# Minibinder mutations against a PAS fold-3 domain

The target is a PAS fold-3 domain-containing protein from a Spirochaetota bacterium.

Target sequence: MVKKTHNIKIQVEDRKKPGAPVYASFMDSLSGMVYMCEGSYPWAMKSVSGGCLGLTGYPTSALVEDRKVSFRGLIIPDDKNYVNEKIRFAIKQGSPFEVVYRLRDINGNEKWVLEKGKGVYSVTGELESIEGFVTDEGCGSRKKN

Starting binder: MSILRKLLDVLFEAITEFFRRFRANGKDPSDEENFDEAFEEFFEENSGEFEELLERYQREQQQ

Backbone model:
Amino acid sequence: MVKKTHNIKIQVEDRKKPGAPVYASFMDSLSGMVYMCEGSYPWAMKSVSGGCLGLTGYPTSALVEDRKVSFRGLIIPDDKNYVNEKIRFAIKQGSPFEVVYRLRDINGNEKWVLEKGKGVYSVTGELESIEGFVTDEGCGSRKKN
Amino acid sequence: MSILRKLLDVLFEAITEFFRRFRANGKDPSDEENFDEAFEEFFEENSGEFEELLERYQREQQQ
């Protein structure tokens, strides 16, 4: 017997919870994470959502608290300079950035991800942090097999 | 533009507004012990357009 895999649905029946069942189901389907990171290179993660586990295979504690794994260190070496330049350029312009690149997850598998983020600046114009999200680039897309 | 791209754009706006509110209230988002829960709560307030887009996205996924 073949089990059927359905697209993710956001059917939550516990109406008393004011939480966002819509958001929770969507984030589950994206294999993505919301983040805030330090403004100084190498932009270490200060906060990440639990979706990092599905995206990278590492729990939040490994990326933030223990710092045993650097999220930016998961970027495939050939993509690191490209990603760094995209982020630095956007920071210089004071604009959001969007970049597609490859990560290597805990199992050693490469995957394409999309990151969209922006800098947060102090009143003196100094970059204090970067915030945004990273998601599996093929989530919901027909281009990725 | 795909429905997924529109969803991601709306998500990005929600994320930036969420962090902006934390800072405006004198809070540090990195100190939030229940980041996922706090973000979910915020996102529910701003879910109208997102819900419409998500419904369309789900229909595409069910083809």

All structures and binding outcomes here are computed predictions, not measurements.

## Helix 1 and the target's strands

Problem: In trial 1, true or false: p.Phe12Met would boost the binder's predicted affinity.

Solution: False; it stays about level. Phe12, in helix 1, lies against target Pro96, Lys116, Gly117, Lys118 and Phe133. Met12 gives up Pro96 but reaches Gly132, so a flexible nonpolar chain seems an adequate substitute for the ring. The starting binder remains the working design.

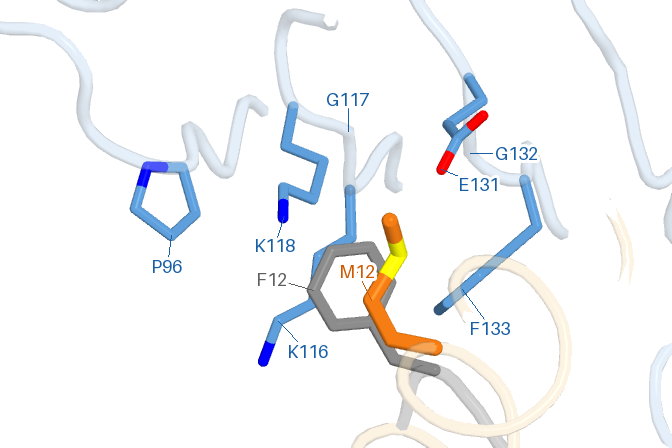
p.Phe12Met beside target Pro96, Lys116 to Lys118 and Phe133, with the old side chain gray, the new one orange and target residues blue. Only one of the repeated predictions is pictured each time, with dashes for its possible hydrogen bonds; a bond that most other predictions lack is treated as absent in the text.

Problem: Is the binder improved by p.Glu60Lys in trial 2?

Solution: It appears not; predicted binding hardly changes. Neither side chain at this helix 3 position makes lasting contact with the target, which probably explains why reversing the charge matters little. The mutation is dropped.

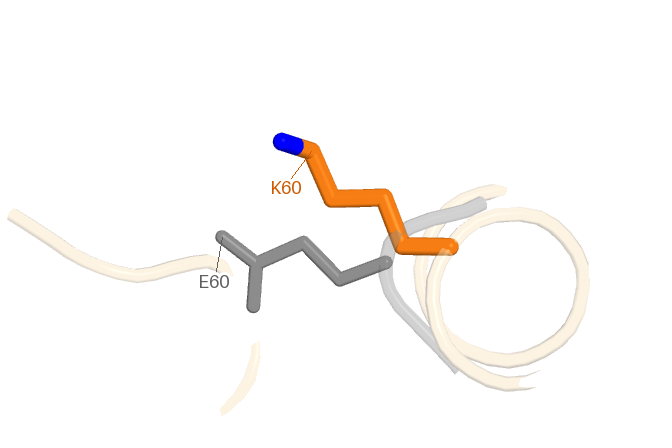
p.Glu60Lys, with no target residue close enough to draw.

Problem: For trial 3, classify the effect of p.Phe12Leu/p.Tyr57Arg on predicted binding as increased, decreased or unchanged.

Solution: Essentially unchanged. Leu12 keeps target Lys116, Gly117 and Lys118 while losing Pro96 and Phe133, again suggesting that the ring is dispensable. In helix 3, Tyr57 only grazes target Cys139, and Arg57 finds no partner. Neither is kept.

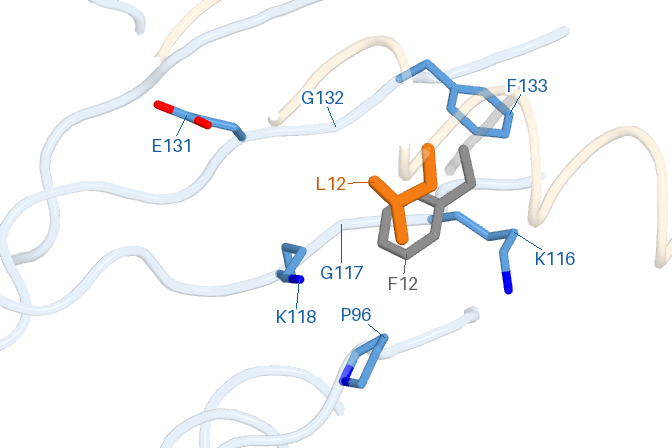
p.Phe12Leu near target Pro96, Lys116 to Lys118 and Phe133.

Problem: Could p.Arg23Asn/p.Glu60Asp weaken the interaction in trial 4?

Solution: Unlikely; it is predicted to stay similar. Arg23 in helix 1 rests on target Val120 and forms a salt bridge with Glu131, and the shorter, neutral Asn23 does neither. Position 60 stays out of contact, while binder Glu44 picks up target Pro21. The bridge seems expendable, and the working design stands.

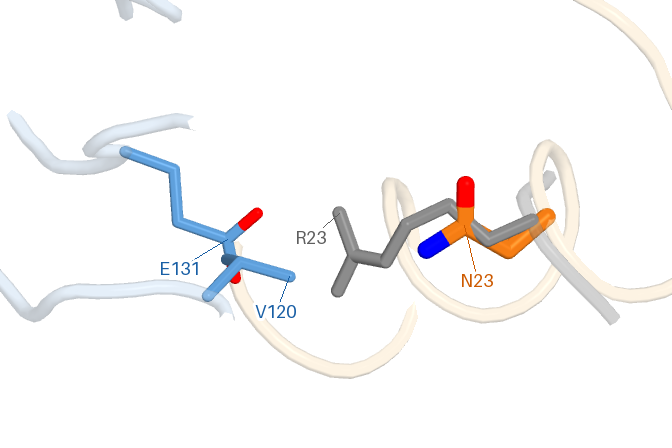
p.Arg23Asn with target Val120 and Glu131.

Problem: Weaker or stronger: the binder with p.Leu8Ser/p.Phe43Leu in trial 5?

Solution: Weaker, by prediction. Leu8 in helix 1 leans on target Phe133, whereas small, polar Ser8 merely brushes it, Leu114 and Lys116. In helix 2, Leu43 meets target Tyr23 as Phe43 did, and the binder repositions. Lost nonpolar packing is a plausible cause, though the effects cannot be separated. Both are discarded.

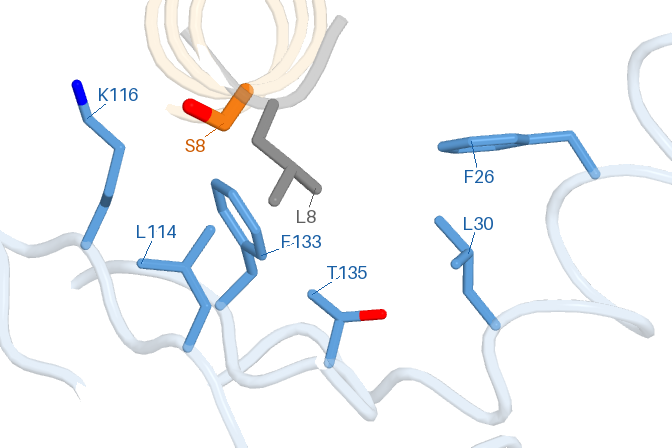
p.Leu8Ser among target Phe26, Leu114, Lys116 and Phe133.

Problem: In trial 6, true or false: p.Ile15His/p.Thr16His would raise predicted affinity.

Solution: False; it falls sharply. In helix 1, Ile15 sits against target Val34, Gly132 and Phe133, and Thr16 against Lys118. With the histidines, the binder cannot be placed reliably, so there are no new contacts to interpret. Bulky polar rings may fit this close-set surface poorly. The pair is rejected.

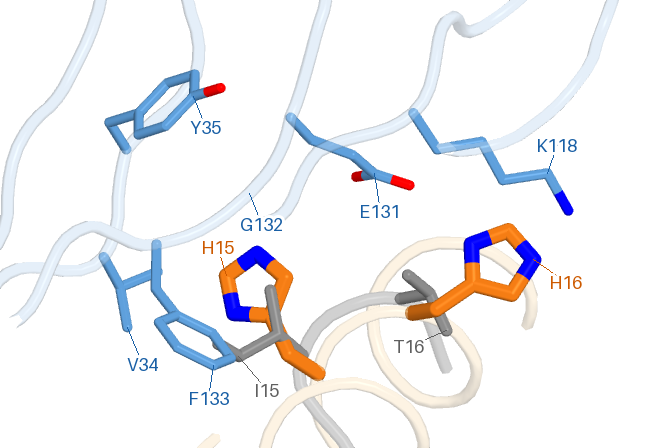
p.Ile15His/p.Thr16His near target Val34, Lys118, Gly132 and Phe133.

Problem: Does p.Arg5Gly/p.Gln62Glu improve the binder in trial 7?

Solution: It appears not; predicted binding is about the same. Gly5 removes the salt bridge from Arg5, early in helix 1, to target Glu98. Position 62, in helix 3, is out of contact before and after. Exposed salt bridges often add little because water competes for the charges, which may apply here. Neither mutation is retained.

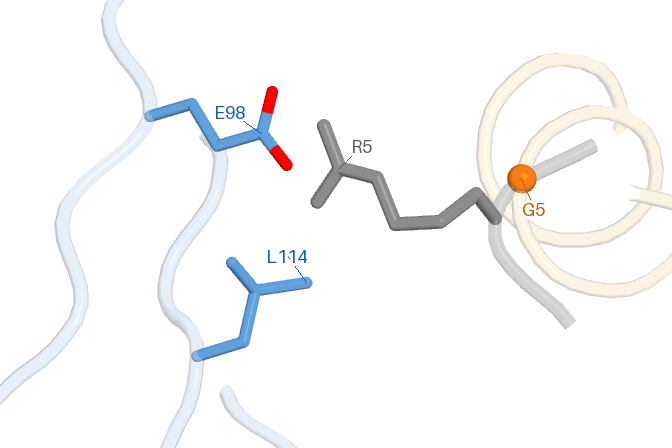
p.Arg5Gly with target Glu98 and Leu114.

Problem: Is predicted binding increased, decreased or unchanged by p.Arg5Tyr/p.Arg23Tyr in trial 8?

Solution: Roughly unchanged. The salt bridges to target Glu98 and Glu131 both disappear. Tyr5 only skims Glu98, Leu114 and Glu137, while Tyr23 of the binder keeps target Val120 and hydrogen-bonds to Ser129. Neither position seems to need a positive charge. The starting binder is still the working design.

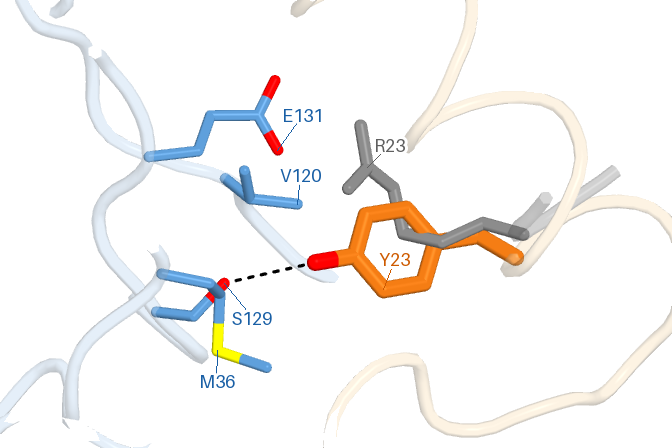
p.Arg23Tyr beside target Val120, Ser129 and Glu131.

## Helices 1 and 2 and the surface around target Tyr23

Problem: Could p.Leu11Phe/p.Phe12Leu weaken the interaction in trial 9?

Solution: Unlikely; it is predicted to strengthen it. Leu11 in helix 1 touches target Phe26 and Phe133. Phe11 keeps these and extends to Met27, Leu30 and Val34, plausibly filling a nonpolar hollow between the target's helix and strands. Leu12 gives up Pro96 and Phe133, and the binder resettles, bringing its Leu8 against target Lys116. Trial 3 showed no gain with Leu12, which hints at Phe11, although the two may cooperate. Both enter the working design.

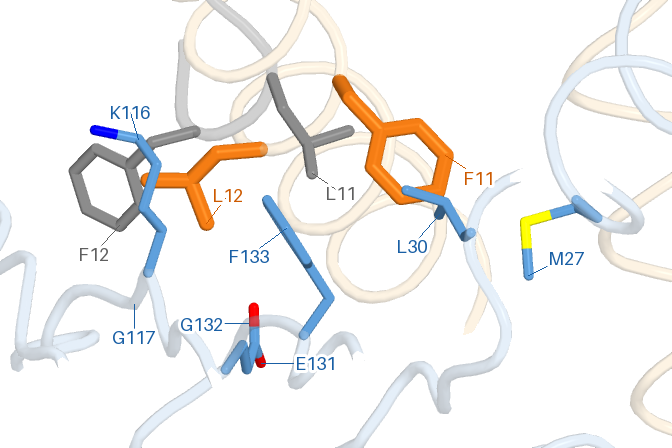
p.Leu11Phe/p.Phe12Leu near target Met27, Leu30, Lys116, Gly117 and Phe133.

Problem: Weaker or stronger: the binder with p.Thr16Leu/p.Phe35Leu in trial 10?

Solution: Stronger, as modelled. Leu16 meets target Lys118 as Thr16 did, and leucine generally suits both a helix and lysine's hydrocarbon stem. In helix 2, Leu35 keeps target Val48 and Ser49 but releases Val34. As the binder shifts, its Phe11 and Asp36 reach target Tyr23, Asp36 with a hydrogen bond. That rearrangement may explain the gain, but neither mutation can be credited alone. Both are carried forward.

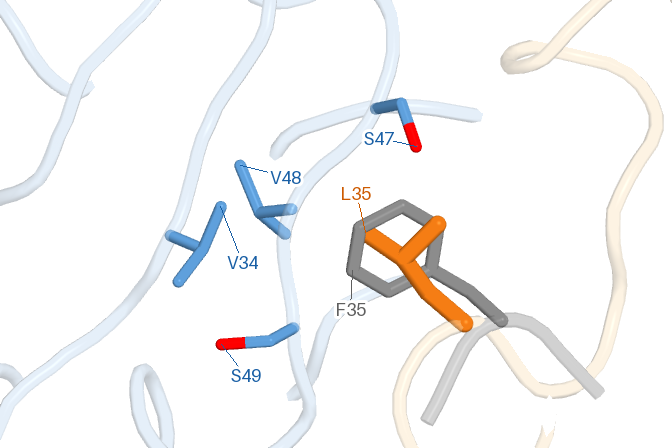
p.Phe35Leu with target Val34, Ser47, Val48 and Ser49.

Problem: In trial 11, true or false: p.Leu12Tyr/p.Ser30Tyr would boost predicted affinity.

Solution: False; it goes down. Tyr12 keeps target Lys116 and Gly117, adds Phe133 and hydrogen-bonds to the Gly117 backbone. Tyr30, in the binder's loop, meets target Lys46 as Ser30 did. However, the binder moves: helix 3 gains contacts, but Leu8 leaves target Lys116, Leu35 leaves target Ser49, and Glu40 loses its bond to the target's Ala24 backbone. These losses may outweigh the gains. The working design stays.

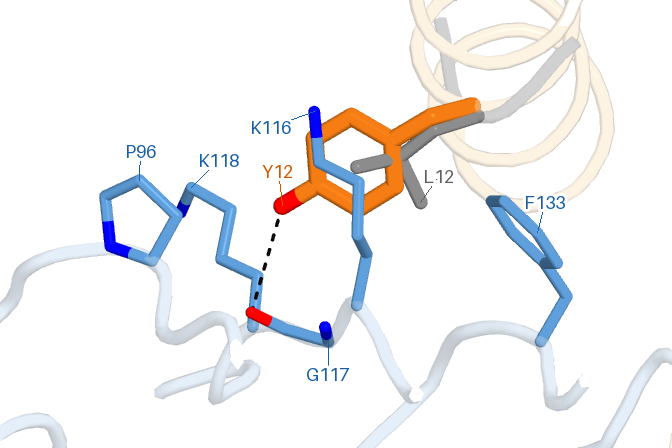
p.Leu12Tyr near target Lys116, Gly117 and Phe133, with the old binder laid onto the new pose.

Problem: Is the binder improved by p.Phe11Gln in trial 12?

Solution: It appears not; predicted binding worsens. Phe11 spans target Tyr23, Phe26, Met27, Val34 and Phe133, of which Gln11 retains only Phe133. The binder shifts, and its Asp36 and Glu40 lose hydrogen bonds to target Tyr23 and Ala24. A polar amide seems a poor filler for this greasy hollow, so Phe11 stays.

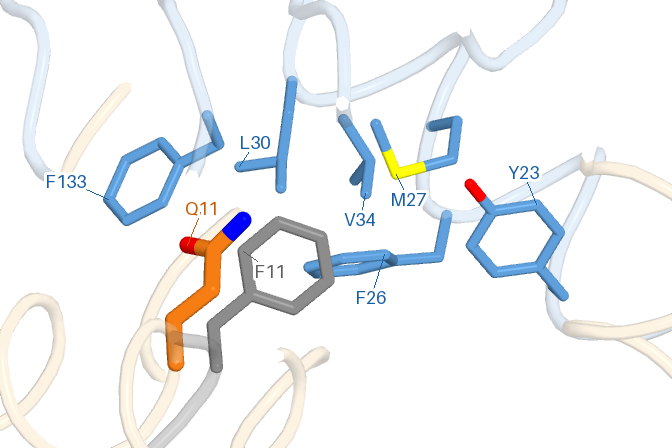
p.Phe11Gln among target Tyr23, Phe26, Met27, Val34 and Phe133.

Problem: For trial 13, classify the effect of p.Asp36Asn on predicted binding as increased, decreased or unchanged.

Solution: Decreased. Asp36 in helix 2 rests against target Ser49 and hydrogen-bonds to Tyr23 and the Gly50 backbone. Asn36 only grazes Ser49 and Gly50, and binder Ser30 and Leu35 lose their contacts too. The shapes are similar, so the likely difference is that a charged carboxylate accepts hydrogen bonds better than an amide. Asp36 is kept.

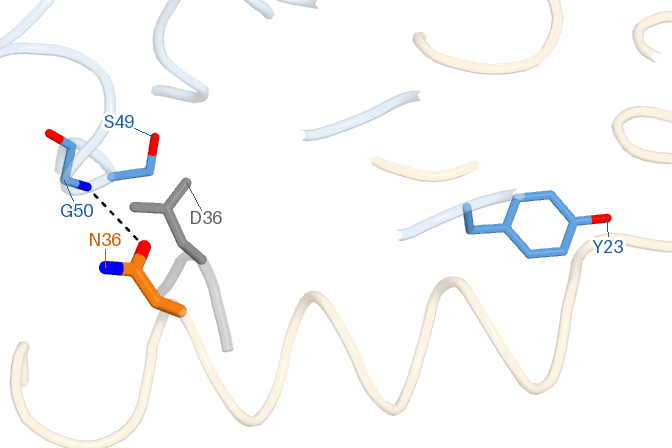
p.Asp36Asn with target Tyr23, Ser49 and Gly50.

Problem: Could p.Phe11Gln/p.Asp36Asn together weaken the interaction in trial 14?

Solution: Yes, and the predicted loss is large. Gln11 again holds only target Phe133. Asn36 keeps Ser49 and the Gly50 bond this time, but neither residue reaches target Tyr23. Binder Leu8 and Phe39 also leave target Lys116 and Val34, respectively. Each mutation is unfavorable alone, and their costs appear to accumulate. Both are rejected.

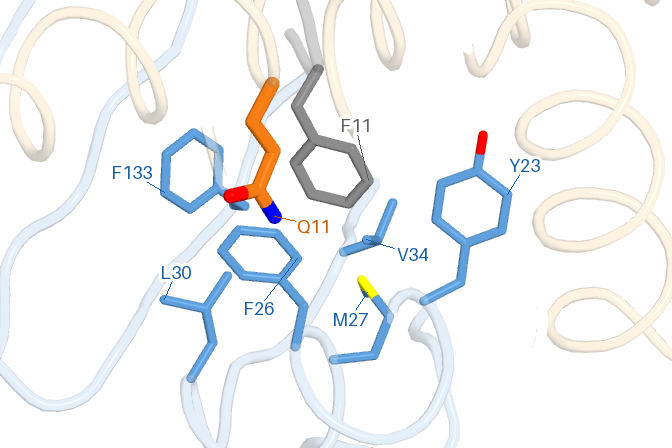
p.Phe11Gln near target Tyr23, Phe26, Val34 and Phe133.

## Nonpolar positions across the three helices

Problem: Weaker or stronger: the binder with p.Phe50Ile in trial 15?

Solution: Neither; predicted binding is similar. Phe50 in helix 3 covers target Val22 and Phe26, while Ile50 just brushes Val22. New contacts may compensate, as binder Leu8, Leu54 and Tyr57 reach target Leu114, Ser25 and Leu30, respectively. The mutation is not adopted.

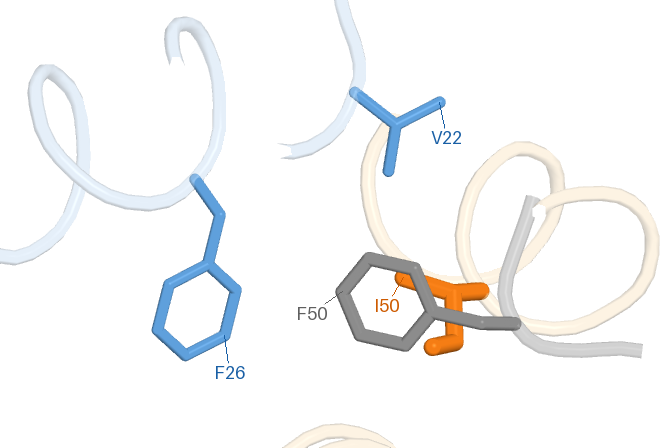
p.Phe50Ile beside target Val22 and Phe26.

Problem: In trial 16, true or false: p.Leu8Gly would increase predicted affinity.

Solution: False; it declines. Leu8 nestles against target Lys116 and Phe133, which Gly8 hardly reaches. The binder slides, taking Phe11 away from target Tyr23 and breaking the Asp36 bond to it. Glycine offers no side chain and tends to destabilize helices. Together with trial 5, this suggests that position 8 needs nonpolar bulk, and Leu8 stays.

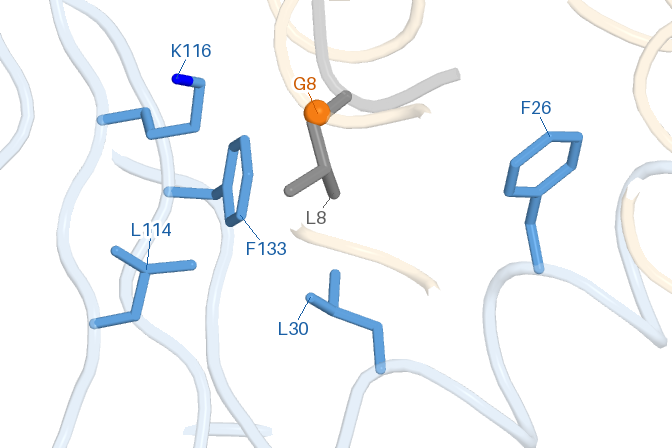
p.Leu8Gly among target Phe26, Leu114, Lys116 and Phe133.

Problem: Does p.Leu35Met/p.Phe43Lys improve the binder in trial 17?

Solution: It appears not; predicted binding weakens. Met35 adds target Val34 and Ser47 to the Val48 and Ser49 contacts of Leu35. Phe43 lies against target Val22 and Tyr23, whereas Lys43 only skims the stretch from Ala20 to Ala24. Binder Asp36 and Glu40 also lose Tyr23, though Ala14 and Phe50 gain it. A charge may suit this patch poorly, but neither mutation is tested alone. Both are dropped.

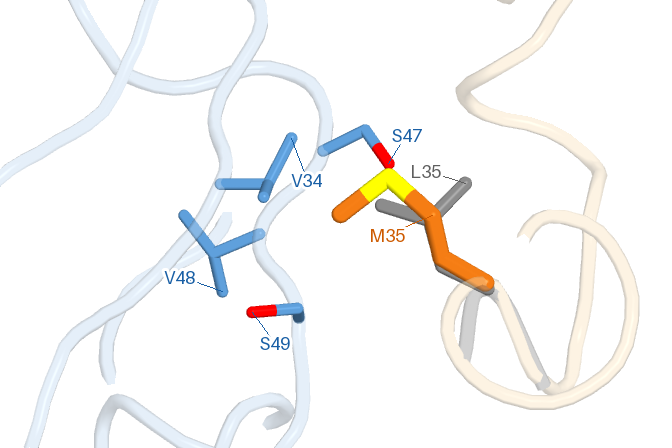
p.Leu35Met with target Val34, Ser47, Val48 and Ser49.

Problem: In trial 18, p.Leu8Ser/p.Phe43Leu is applied to the current working design. Is predicted binding increased, decreased or unchanged?

Solution: Greatly decreased. Ser8 still touches target Phe133 and replaces leucine's packing against Lys116 with a hydrogen bond. Leu43 abandons target Val22 and Tyr23 and only grazes Met27. The binder shifts, pulling Phe11 off target Tyr23 and Val34 and bringing its Glu33 near the like-charged target Glu65. The drop exceeds that in trial 5, perhaps because the pair now disturbs Phe11 as well. It is discarded.

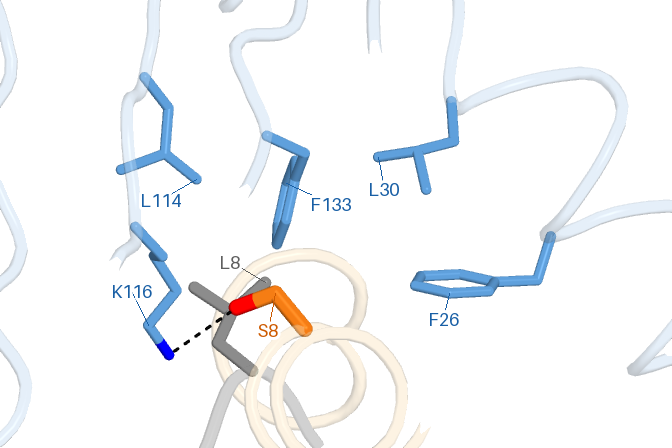
p.Leu8Ser near target Phe26, Leu30, Lys116 and Phe133.

Problem: Could p.Ile15Val weaken the interaction in trial 19?

Solution: Unlikely; it is predicted to strengthen it. Val15, one carbon smaller than Ile15, keeps target Val34 and Gly132 but gives up Phe133. In helix 3, Leu54 gains target Ser25, Tyr57 gains target Leu30, and Gln58 hydrogen-bonds to target Ser29. Similar contacts arise in trial 11, where predicted binding falls, so they cannot fully explain the gain. A smaller side chain may simply fit better over Gly132, consistent with trial 6. The mutation joins the working design.

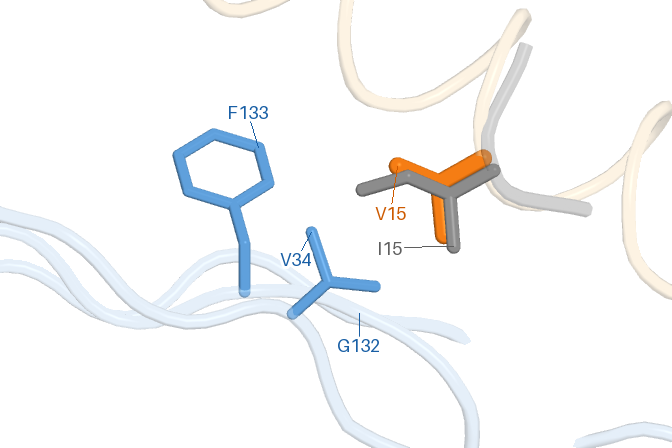
p.Ile15Val with target Val34, Gly132 and Phe133.

## The whole interface

The best design carries p.Leu11Phe/p.Phe12Leu/p.Ile15Val/p.Thr16Leu/p.Phe35Leu. It is predicted to bind far better than the starting binder, and its interface is modelled with confidence.

Final binder: MSILRKLLDVFLEAVLEFFRRFRANGKDPSDEENLDEAFEEFFEENSGEFEELLERYQREQQQ

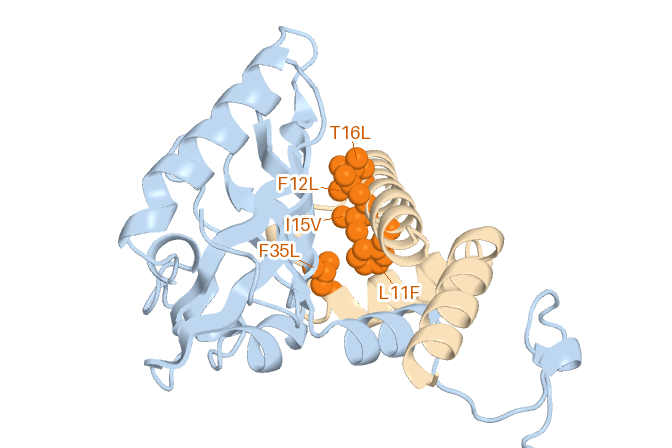
The final complex, with the target pale blue, the binder pale orange and side chains that differ from the start as orange spheres.

The predictions favor a nonpolar face on helix 1. Its core is an aromatic Phe11 among target Tyr23, Phe26, Val34 and Phe133, with a substantial Leu8 against Lys116 and Phe133 and a compact Val15 over Val34 and Gly132. Leucines at binder positions 12, 16 and 35 fit well, though each arrives with another mutation. Binder Phe19 lies across target Val34 to Met36, but is never varied.

On helix 2, they favor the carboxylate of Asp36, bonded to target Tyr23 and the Gly50 backbone. Phe43 also seems worth keeping against target Tyr23, although it is only changed in pairs. There is more freedom at the binder's salt-bridging positions 5 and 23, and at 50, 60 and 62 in helix 3.

The changes to avoid, by prediction, are glycine at position 8, a polar amide at 11 and a neutral amide at 36. Paired trials also argue against serine at 8, histidines at 15 and 16, and tyrosines at 12 and 30. Above all, the predictions disfavor changes that pull binder Phe11 and Asp36 away from target Tyr23.